Mutating a nanobody against a DUF424 family protein

The target is a DUF424 family protein from Thermoprotei: MTNPLRCYYYPNIALSSTCIVVEERWCYVKVHRKGRDVLVAVCDEALLGREIQAGDLRLRVKEEFYGGVRVRVSEIASYLEEATIVNALGNDVVSELAKLIEVVMDAAVDIGGVLHVQLLLR

The starting binder, a nanobody numbered sequentially along its chain: QVQLVESGGGSVQAGGSLRLSCAASGYISSNYILAWFRQAPGKGDERVAVIYTPTDVRNYADSVKGRFTISQDNAKNTVYLQMNSLKPEDTALYYCASVDLQLPKSFDTNWGQGTQVTVSS

Here is the predicted structure of the unmutated complex.
């Protein structure tokens, strides 16, 4: 699925019709329900189905856990309203969560250059 | 499958202290979250304190910040809740929980049965 490009003109560039392309960041969100638990699994779009290597460890980013609806990273907040647990994998999704939840960057771990955080929200 | 058993509850006067313990048995992965919850009569569950094991990050409900401390002893597979400066509104059934996240398979929350804490004026 191609990412739609948005074009913006720079009004302060005199004598130039310059279009600045701003790419939207995308992620996958999957909601898992079990008993009273509502786990929101979210990962950066580029990570789904790939392996992350950290030293001798290899972590596969499995579609059955993270492979849900493709949404903008900026829209993750709406999925957290009912969540009891969030599991976020990727620098973009973790950085977005850090804007919403104070403890995120302290609780996150780095796995081969990729941030991962698991939080009990309620 | 983890089994959780709480202890250390009881009755105490306001201003007093109690230390709750939660002993874990069974398999515990290296990636888990430990938390204390409480349920006061006629109220829903409140998450009181949480520890995120890989990072040792700890977080508390606003109602208990500065008074309660969560800690763990890995050698004993036990998590503690030190409760100081207790108030009558702290009266509740206190229970611990563990969340074992086994990426990429599934998750389970394991609950203890609880230990009663009663704080009298």
């Amino acid at each position: 699925m191609t990412n739609p490009l948005r074009c913006y003109y720079y009004p302060n560039i005199a004598l130039s019709s310059t279009c600045i392309v701003v790419e939207e960041r995308w992620c996958y969100v999957k909601v898992h329900r079990k008993g009273r638990d509502v786990l929101v699994a979210v990962c950066d779009e580029a990570l789904l189905g790939r392996e992350i290597q950290a030293g001798d460890l290899r972590l596969r980013v499995k579609e059955e856990f993270y492979g849900g609806v493709r949404v903008r990273v900026s829209e993750i907040a709406s999925y957290l309203e009912e969540a009891t647990i969030v599991n976020a994998l990727g620098n973009d999704v973790v950085s977005e969560l850090a804007k919403l939840i104070e403890v995120v960057m302290d609780a996150a771990v780095d796995i081969g250059g990729v941030l991962h955080v698991q939080l009990l929200l309620r | 499958q983890v089994q959780l058993v709480e202890s250390g509850g009881g009755s105490v006067q306001a201003g007093g202290s109690l230390r709750l313990s939660c002993a874990a048995s069974g398999y515990i992965s290296s990636n888990y979250i430990l938390a204390w919850f409480r349920q006061a009569p006629g109220k829903g569950d409140e998450r009181v304190a949480v520890i995120y094991t890989p990072t040792d990050v700890r977080n508390y409900a606003d109602s208990v910040k500065g008074r309660f401390t969560i800690s763990q002893d890995n050698a004993k597979n036990t998590v503690y809740l030190q409760m100081n400066s207790l108030k009558p509104e702290d009266t509740a059934l206190y229970y611990c929980a563990s969340v074992d996240l086994q990426l990429p398979k599934s998750f389970d929350t394991n609950w203890g049965q609880g230990t009663q804490v009663t704080v009298s004026s």

All structures and binding effects here are computed rather than measured, so they may be mistaken.

Binder P54, in CDR2, only grazes target V109. Would the P54M variant bind less well than the starting design?

Prediction: Yes, less well. No reliable bound arrangement emerges, so contacts cannot explain the loss. Proline may help hold the loop in shape. The starting design remains the running best.

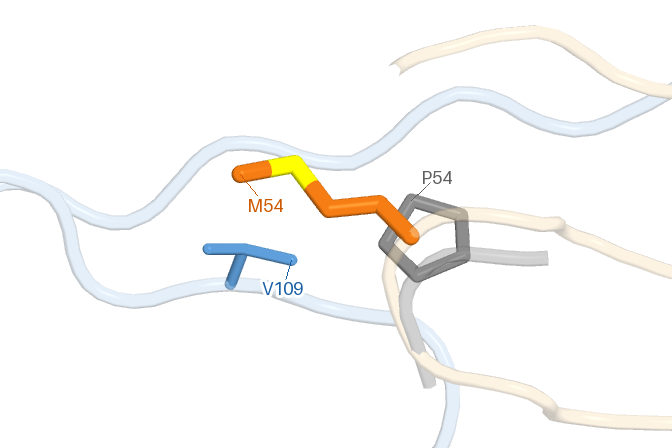
P54M beside target V109, with the old side chain in gray, the new one in orange and the target in blue. In every panel, a dashed line is a polar contact in that particular model; only those that persist from model to model count as bonds in the text.

Binder Y52, also in CDR2, rests against target A107 and L119. Is binding impaired by Y52M?

Prediction: Yes, impaired. The binder's placement becomes uncertain. A flexible methionine may be a poor substitute for the flat ring, and Y52 stays.

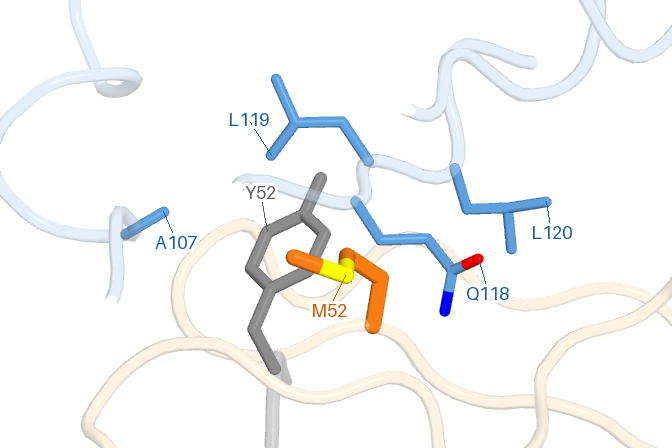
Y52M with target A107, Q118, L119 and L120.

In the binder's CDR3, P104 touches target K62 and D108 forms a salt bridge with target K34. Does the variant with P104H and D108W retain less affinity than the running best?

Prediction: Yes, it retains less. The complex cannot be modelled with confidence. Removing the charge that pairs with K34 is a plausible cause, but either mutation could be responsible.

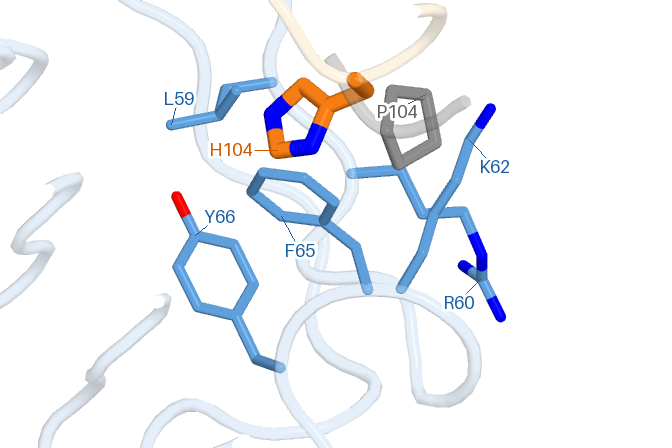
P104H with target L59, R60, K62, F65 and Y66.

Binder F107, in CDR3, sits among target H32, K34, D37, L39 and I85. After F107L, does the binder attach better than before?

Prediction: No, it attaches less well. Its new contacts are uncertain, but leucine probably fills this site less fully than an aromatic ring.

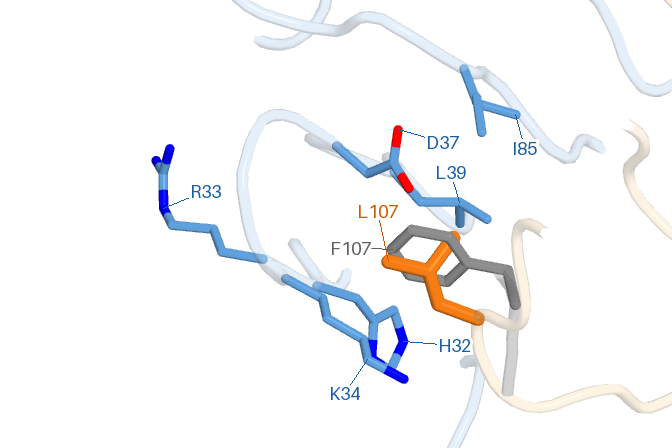
F107L among target H32, K34, D37, L39 and I85.

Y52D and F107G remove two binder rings, one against target A107 and L119, the other in the site around target H32 and L39. Would this variant bind less well than the running best?

Prediction: Yes, less well. No convincing pose is found, perhaps because so much nonpolar surface is gone. The starting design still leads.

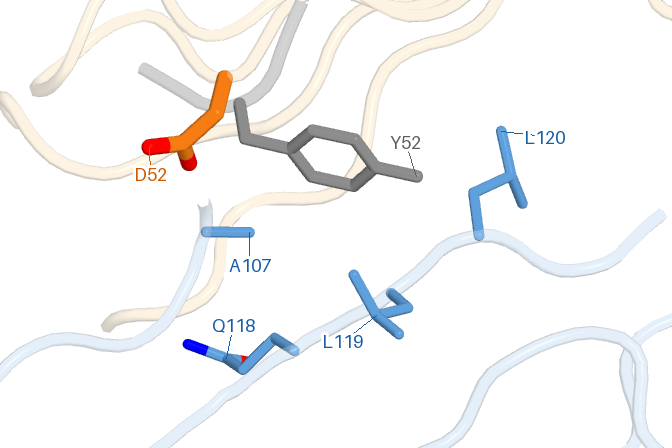
Y52D laid onto the earlier design's pose, with target A107, Q118, L119 and L120.

P104Y replaces the binder proline beside target K62, while F107W enlarges the ring among target H32, K34, D37, L39 and I85. Is binding impaired by the pair?

Prediction: Not at all; it is greatly enhanced, and this becomes the running best. Y104 reaches target L59 as well as K62. W107 leaves I85 but keeps the other neighbours, adding a hydrogen bond to D37 and another from its backbone to K34. Binder V99 also meets target L120. Larger rings with polar groups seem to suit these partly charged, partly greasy sites, though neither mutation can be credited alone.

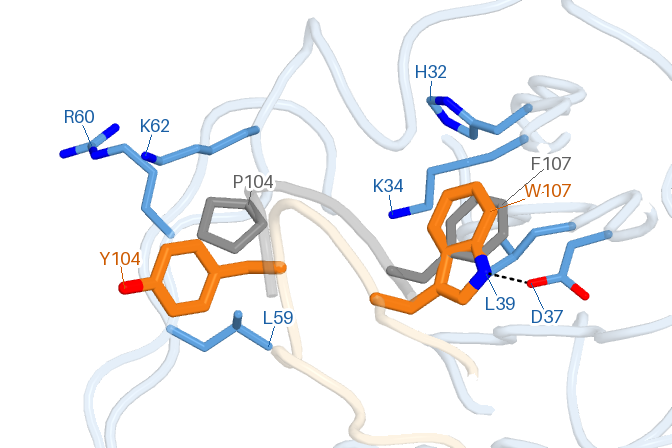
F107W and P104Y with target H32, K34, D37, L39, L59 and K62.

Binder I33, in CDR1, lies against target L119 and L120, and binder Y104 against target L59 and K62. Does the variant with I33V and Y104N retain less affinity than the running best?

Prediction: Yes, far less. V33 reaches only L120. N104 touches target V61 and K62 and hydrogen-bonds to the backbone of R60 and K62, but leaves L59. Binder L103 gains contacts, while binder Y52 and V99 lose links to target L120. The smaller side chains probably give up packing that the new bonds cannot replace.

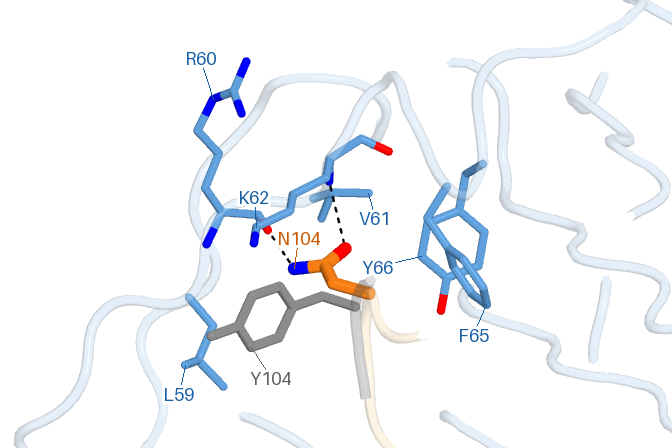
Y104N with target L59, R60, V61 and K62.

Binder L103 touches target H116 and hydrogen-bonds through its backbone to target Y66, while binder W107 lies among target H32, K34, D37 and L39. After L103A and W107R, does the binder attach better?

Prediction: No, it attaches far less well, and has no dependable placement. Both mutations remove hydrophobic bulk, and arginine may also sit badly near the positive K34.

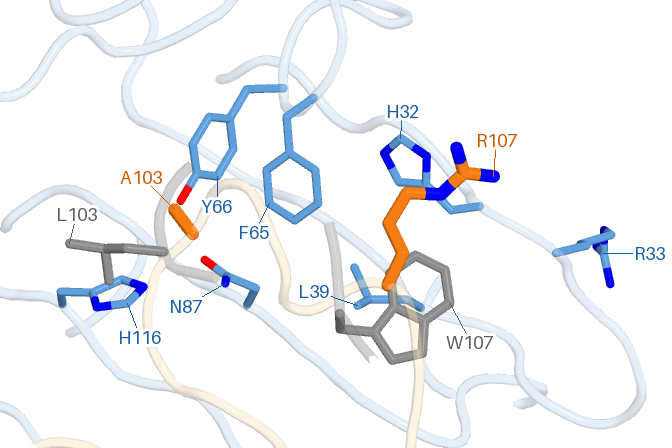
W107R and L103A with target H32, R33, L39, Y66 and H116.

Binder V57, in CDR2, contacts target V103, D106 and A107, while binder K105, in CDR3, just brushes target F65. Would the variant with V57A and K105S bind less well than the running best?

Prediction: No, it would bind better, and both mutations are carried forward. A57 keeps D106 and A107, and S105 makes no lasting contact. Binder T55 trades its contact with A107 for a hydrogen bond to the backbone of D106, and binder Y52 and V99 gain target V103 and I85, respectively. Binder Y104 loses L59, and W107 its backbone bond to K34. Alanine may let CDR2 settle more comfortably, or removing the lysine may help.

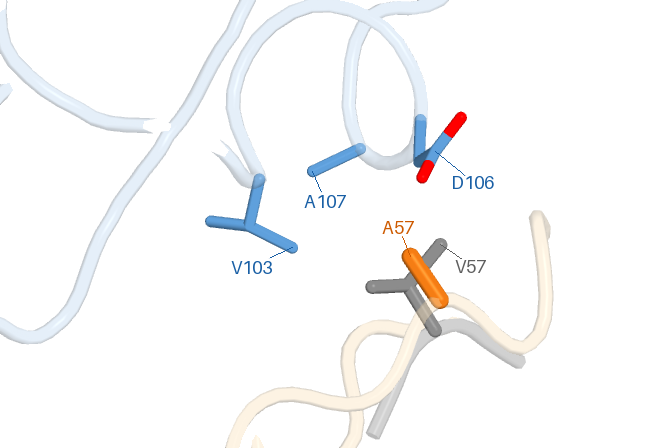
V57A with target V103, D106 and A107.

Binder Y104 now lies against target K62, F65 and Y66 and hydrogen-bonds to the backbone of R60 and K62. Is binding impaired by Y104R?

Prediction: Yes, severely. R104 finds no stable partner, and binder L101 loses its backbone hydrogen bond to target Q118. Arginine probably cannot reproduce the ring's fit, and K62 may repel it.

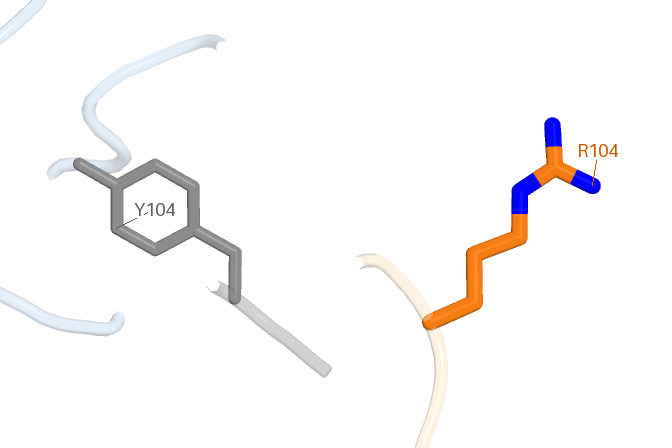
Y104R, with the old binder laid onto the new pose and no target residue near enough to draw.

Binder P54 lightly touches target V109, and binder A57 nestles against target D106 and A107. Does the variant with P54W and A57N retain less affinity than the running best?

Prediction: Yes, much less. W54 contacts A107 and V109 and hydrogen-bonds to the A107 backbone, but N57 keeps only D106. The hydrogen bonds from binder T55 and L101 to target D106 and Q118 disappear. Extra bulk in CDR2 may win local contacts while disturbing the wider fit.

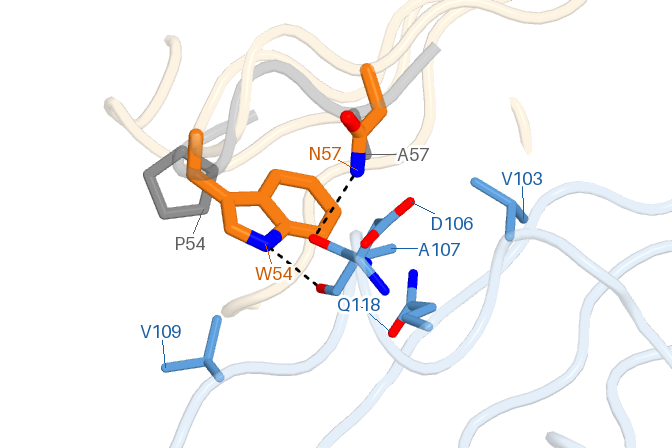
A57N and P54W with target V103, D106, A107, V109 and Q118.

Binder V99, in CDR3, spans target I85 and L120, and binder W107 meets target H32, R33, K34, D37 and L39. After V99A and W107D, does the binder attach better?

Prediction: No, far less well. No trustworthy complex emerges. The likely costs are lost nonpolar surface at both positions and a new negative charge near target D37.

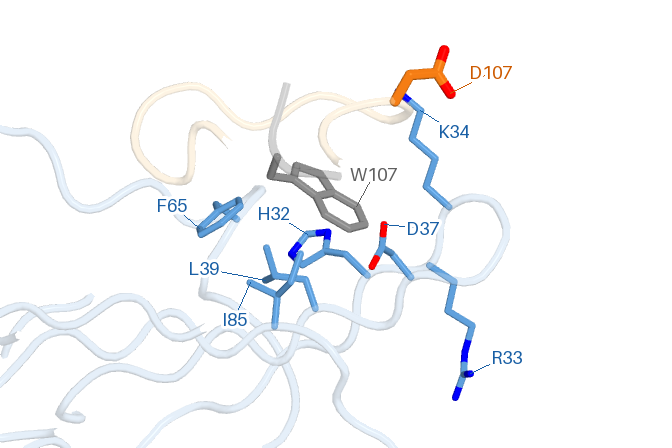
W107D laid onto the earlier design's pose, with target H32, R33, K34, D37 and L39.

A57S adds a hydroxyl to the binder beside target D106 and A107. Y104F removes one from the binder residue that bonds to the backbone of target R60 and K62. Would this variant bind less well than the running best?

Prediction: Yes, less well. S57 keeps its neighbours and hydrogen-bonds to the D106 backbone. F104 loses tyrosine's hydrogen bonds and lies instead among target I52, L59, Y66, L89, I111 and H116, while binder L101 loses its bond to Q118. Tyrosine's hydroxyl may help position the loop, although A57S could share the blame.

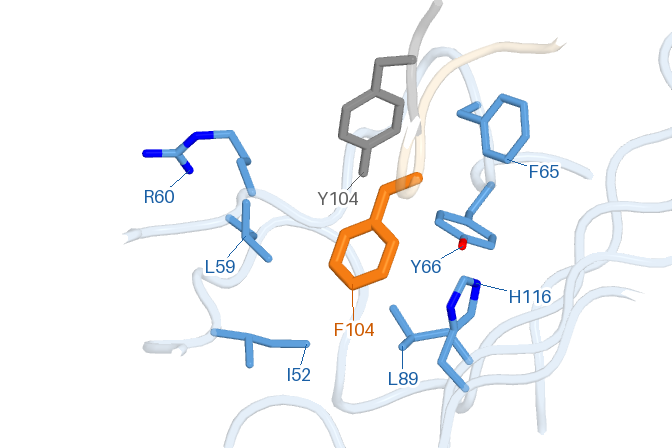
Y104F, with the old binder laid onto the new pose, among target I52, L59, Y66, L89 and H116.

Binder L101, in CDR3, leans on target Q118 and forms a backbone hydrogen bond to it. Is binding impaired by L101W?

Prediction: Yes, impaired. W101 leaves Q118 for target V109, I111 and H116, and binder D100 supplies a backbone bond to Q118 instead. The bulky ring may shift the loop into a less favorable fit.

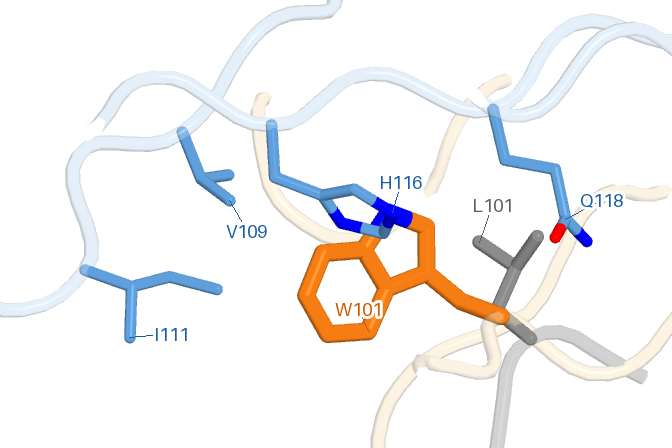
L101W with target V109, I111, H116 and Q118.

Binder V99 contacts target I85 and L120, and binder L101 holds target Q118. Does the variant combining V99I with L101W retain less affinity than the running best?

Prediction: Yes, it retains less. I99 keeps only I85, and W101 touches target V109 and Q118 without the backbone bond. This stretch seems to gain nothing from larger side chains.

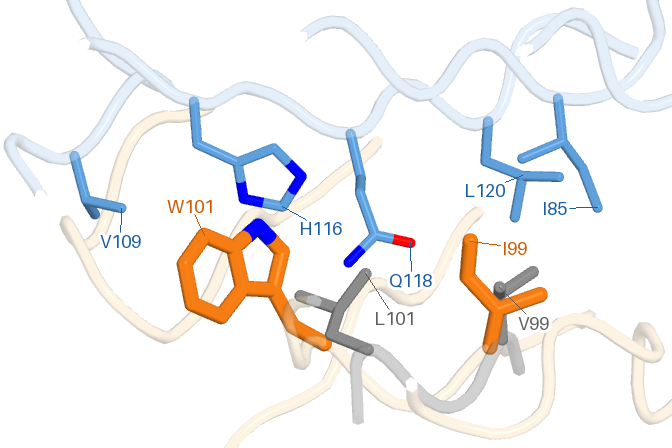
L101W and V99I with target I85, V109, H116, Q118 and L120.

Binder Y32, in CDR1, has no persistent contact with the target. After Y32A, does the binder attach better than before?

Prediction: Yes, it attaches better and becomes the running best. A32 has no regular partner either, though binder T55 regains target A107. The contacts do little to explain the gain, which may be an indirect effect on loop shape.

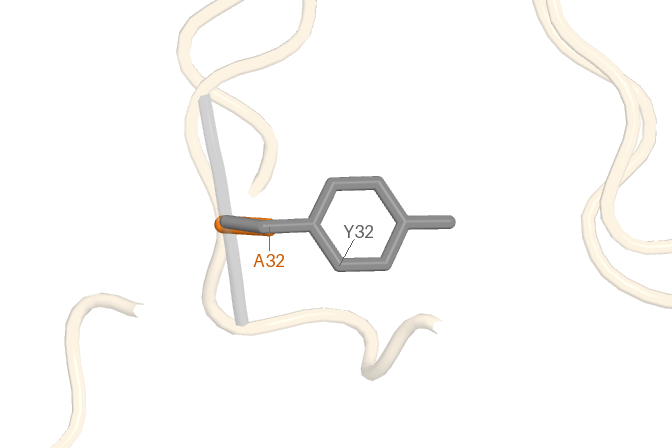
Y32A, with no target residue near enough to draw.

Binder T55, in CDR2, touches target A107 and bonds to the D106 backbone. Binder Y104 meets target K62, F65 and Y66 and bonds to the backbone of R60 and K62. Would the variant with T55L and Y104D bind less well than the running best?

Prediction: Yes, far less well. L55 touches only target V109, and D104 only K62, with which it forms a salt bridge. Binder Y52 and W107 gain hydrogen bonds, but L101 loses its own. The new polar links apparently cannot make up for the lost ring and backbone bonds.

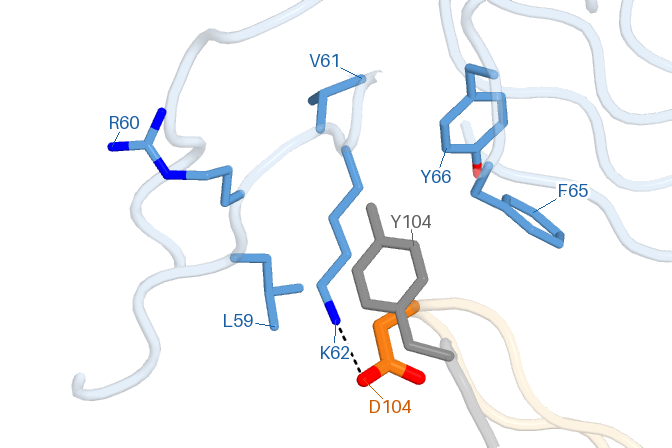
Y104D with target R60, K62, F65 and Y66.

The best design overall carries Y32A, V57A, P104Y, K105S and F107W. Its interface is modelled with confidence, and it is predicted to bind far better than the start: QVQLVESGGGSVQAGGSLRLSCAASGYISSNAILAWFRQAPGKGDERVAVIYTPTDARNYADSVKGRFTISQDNAKNTVYLQMNSLKPEDTALYYCASVDLQLYSSWDTNWGQGTQVTVSS

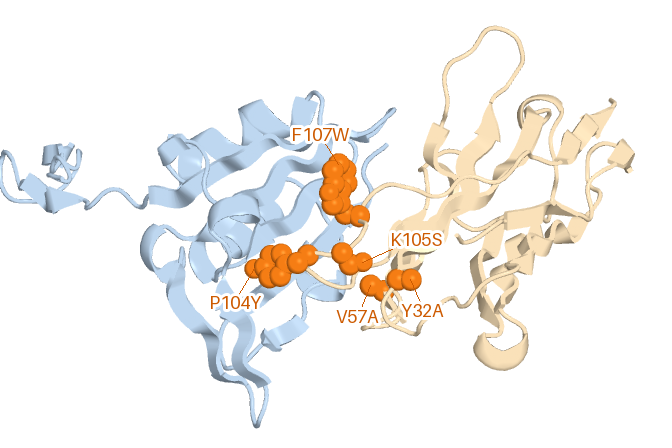
The final complex, with the target pale blue, the binder pale orange and the side chains that differ from the start as orange spheres.

The predictions favor two large aromatic residues in the binder's CDR3: tryptophan at 107 among target H32, K34, D37 and L39, and tyrosine at 104 against target K62, F65 and Y66, where it also bonds to the backbone. Moderate hydrophobic side chains at binder 33, 99, 101 and 103 cover target I85, H116 and Q118 to L120. In CDR2 they favor keeping Y52, P54 and T55, with a small residue at 57. Small residues also suit binder 32 and 105, though the changes at 57 and 105 are only tested together. Framework contacts persist untested, including binder D45 with target R36 and binder F37 and R47 with target L120.

The predictions disfavor shrinking or charging the rings at binder 52, 104 and 107, and adding bulk at 54 or 101. They also favor preserving the backbone hydrogen bond from binder L101 to target Q118, whose loss accompanies many of the setbacks even when new contacts appear elsewhere.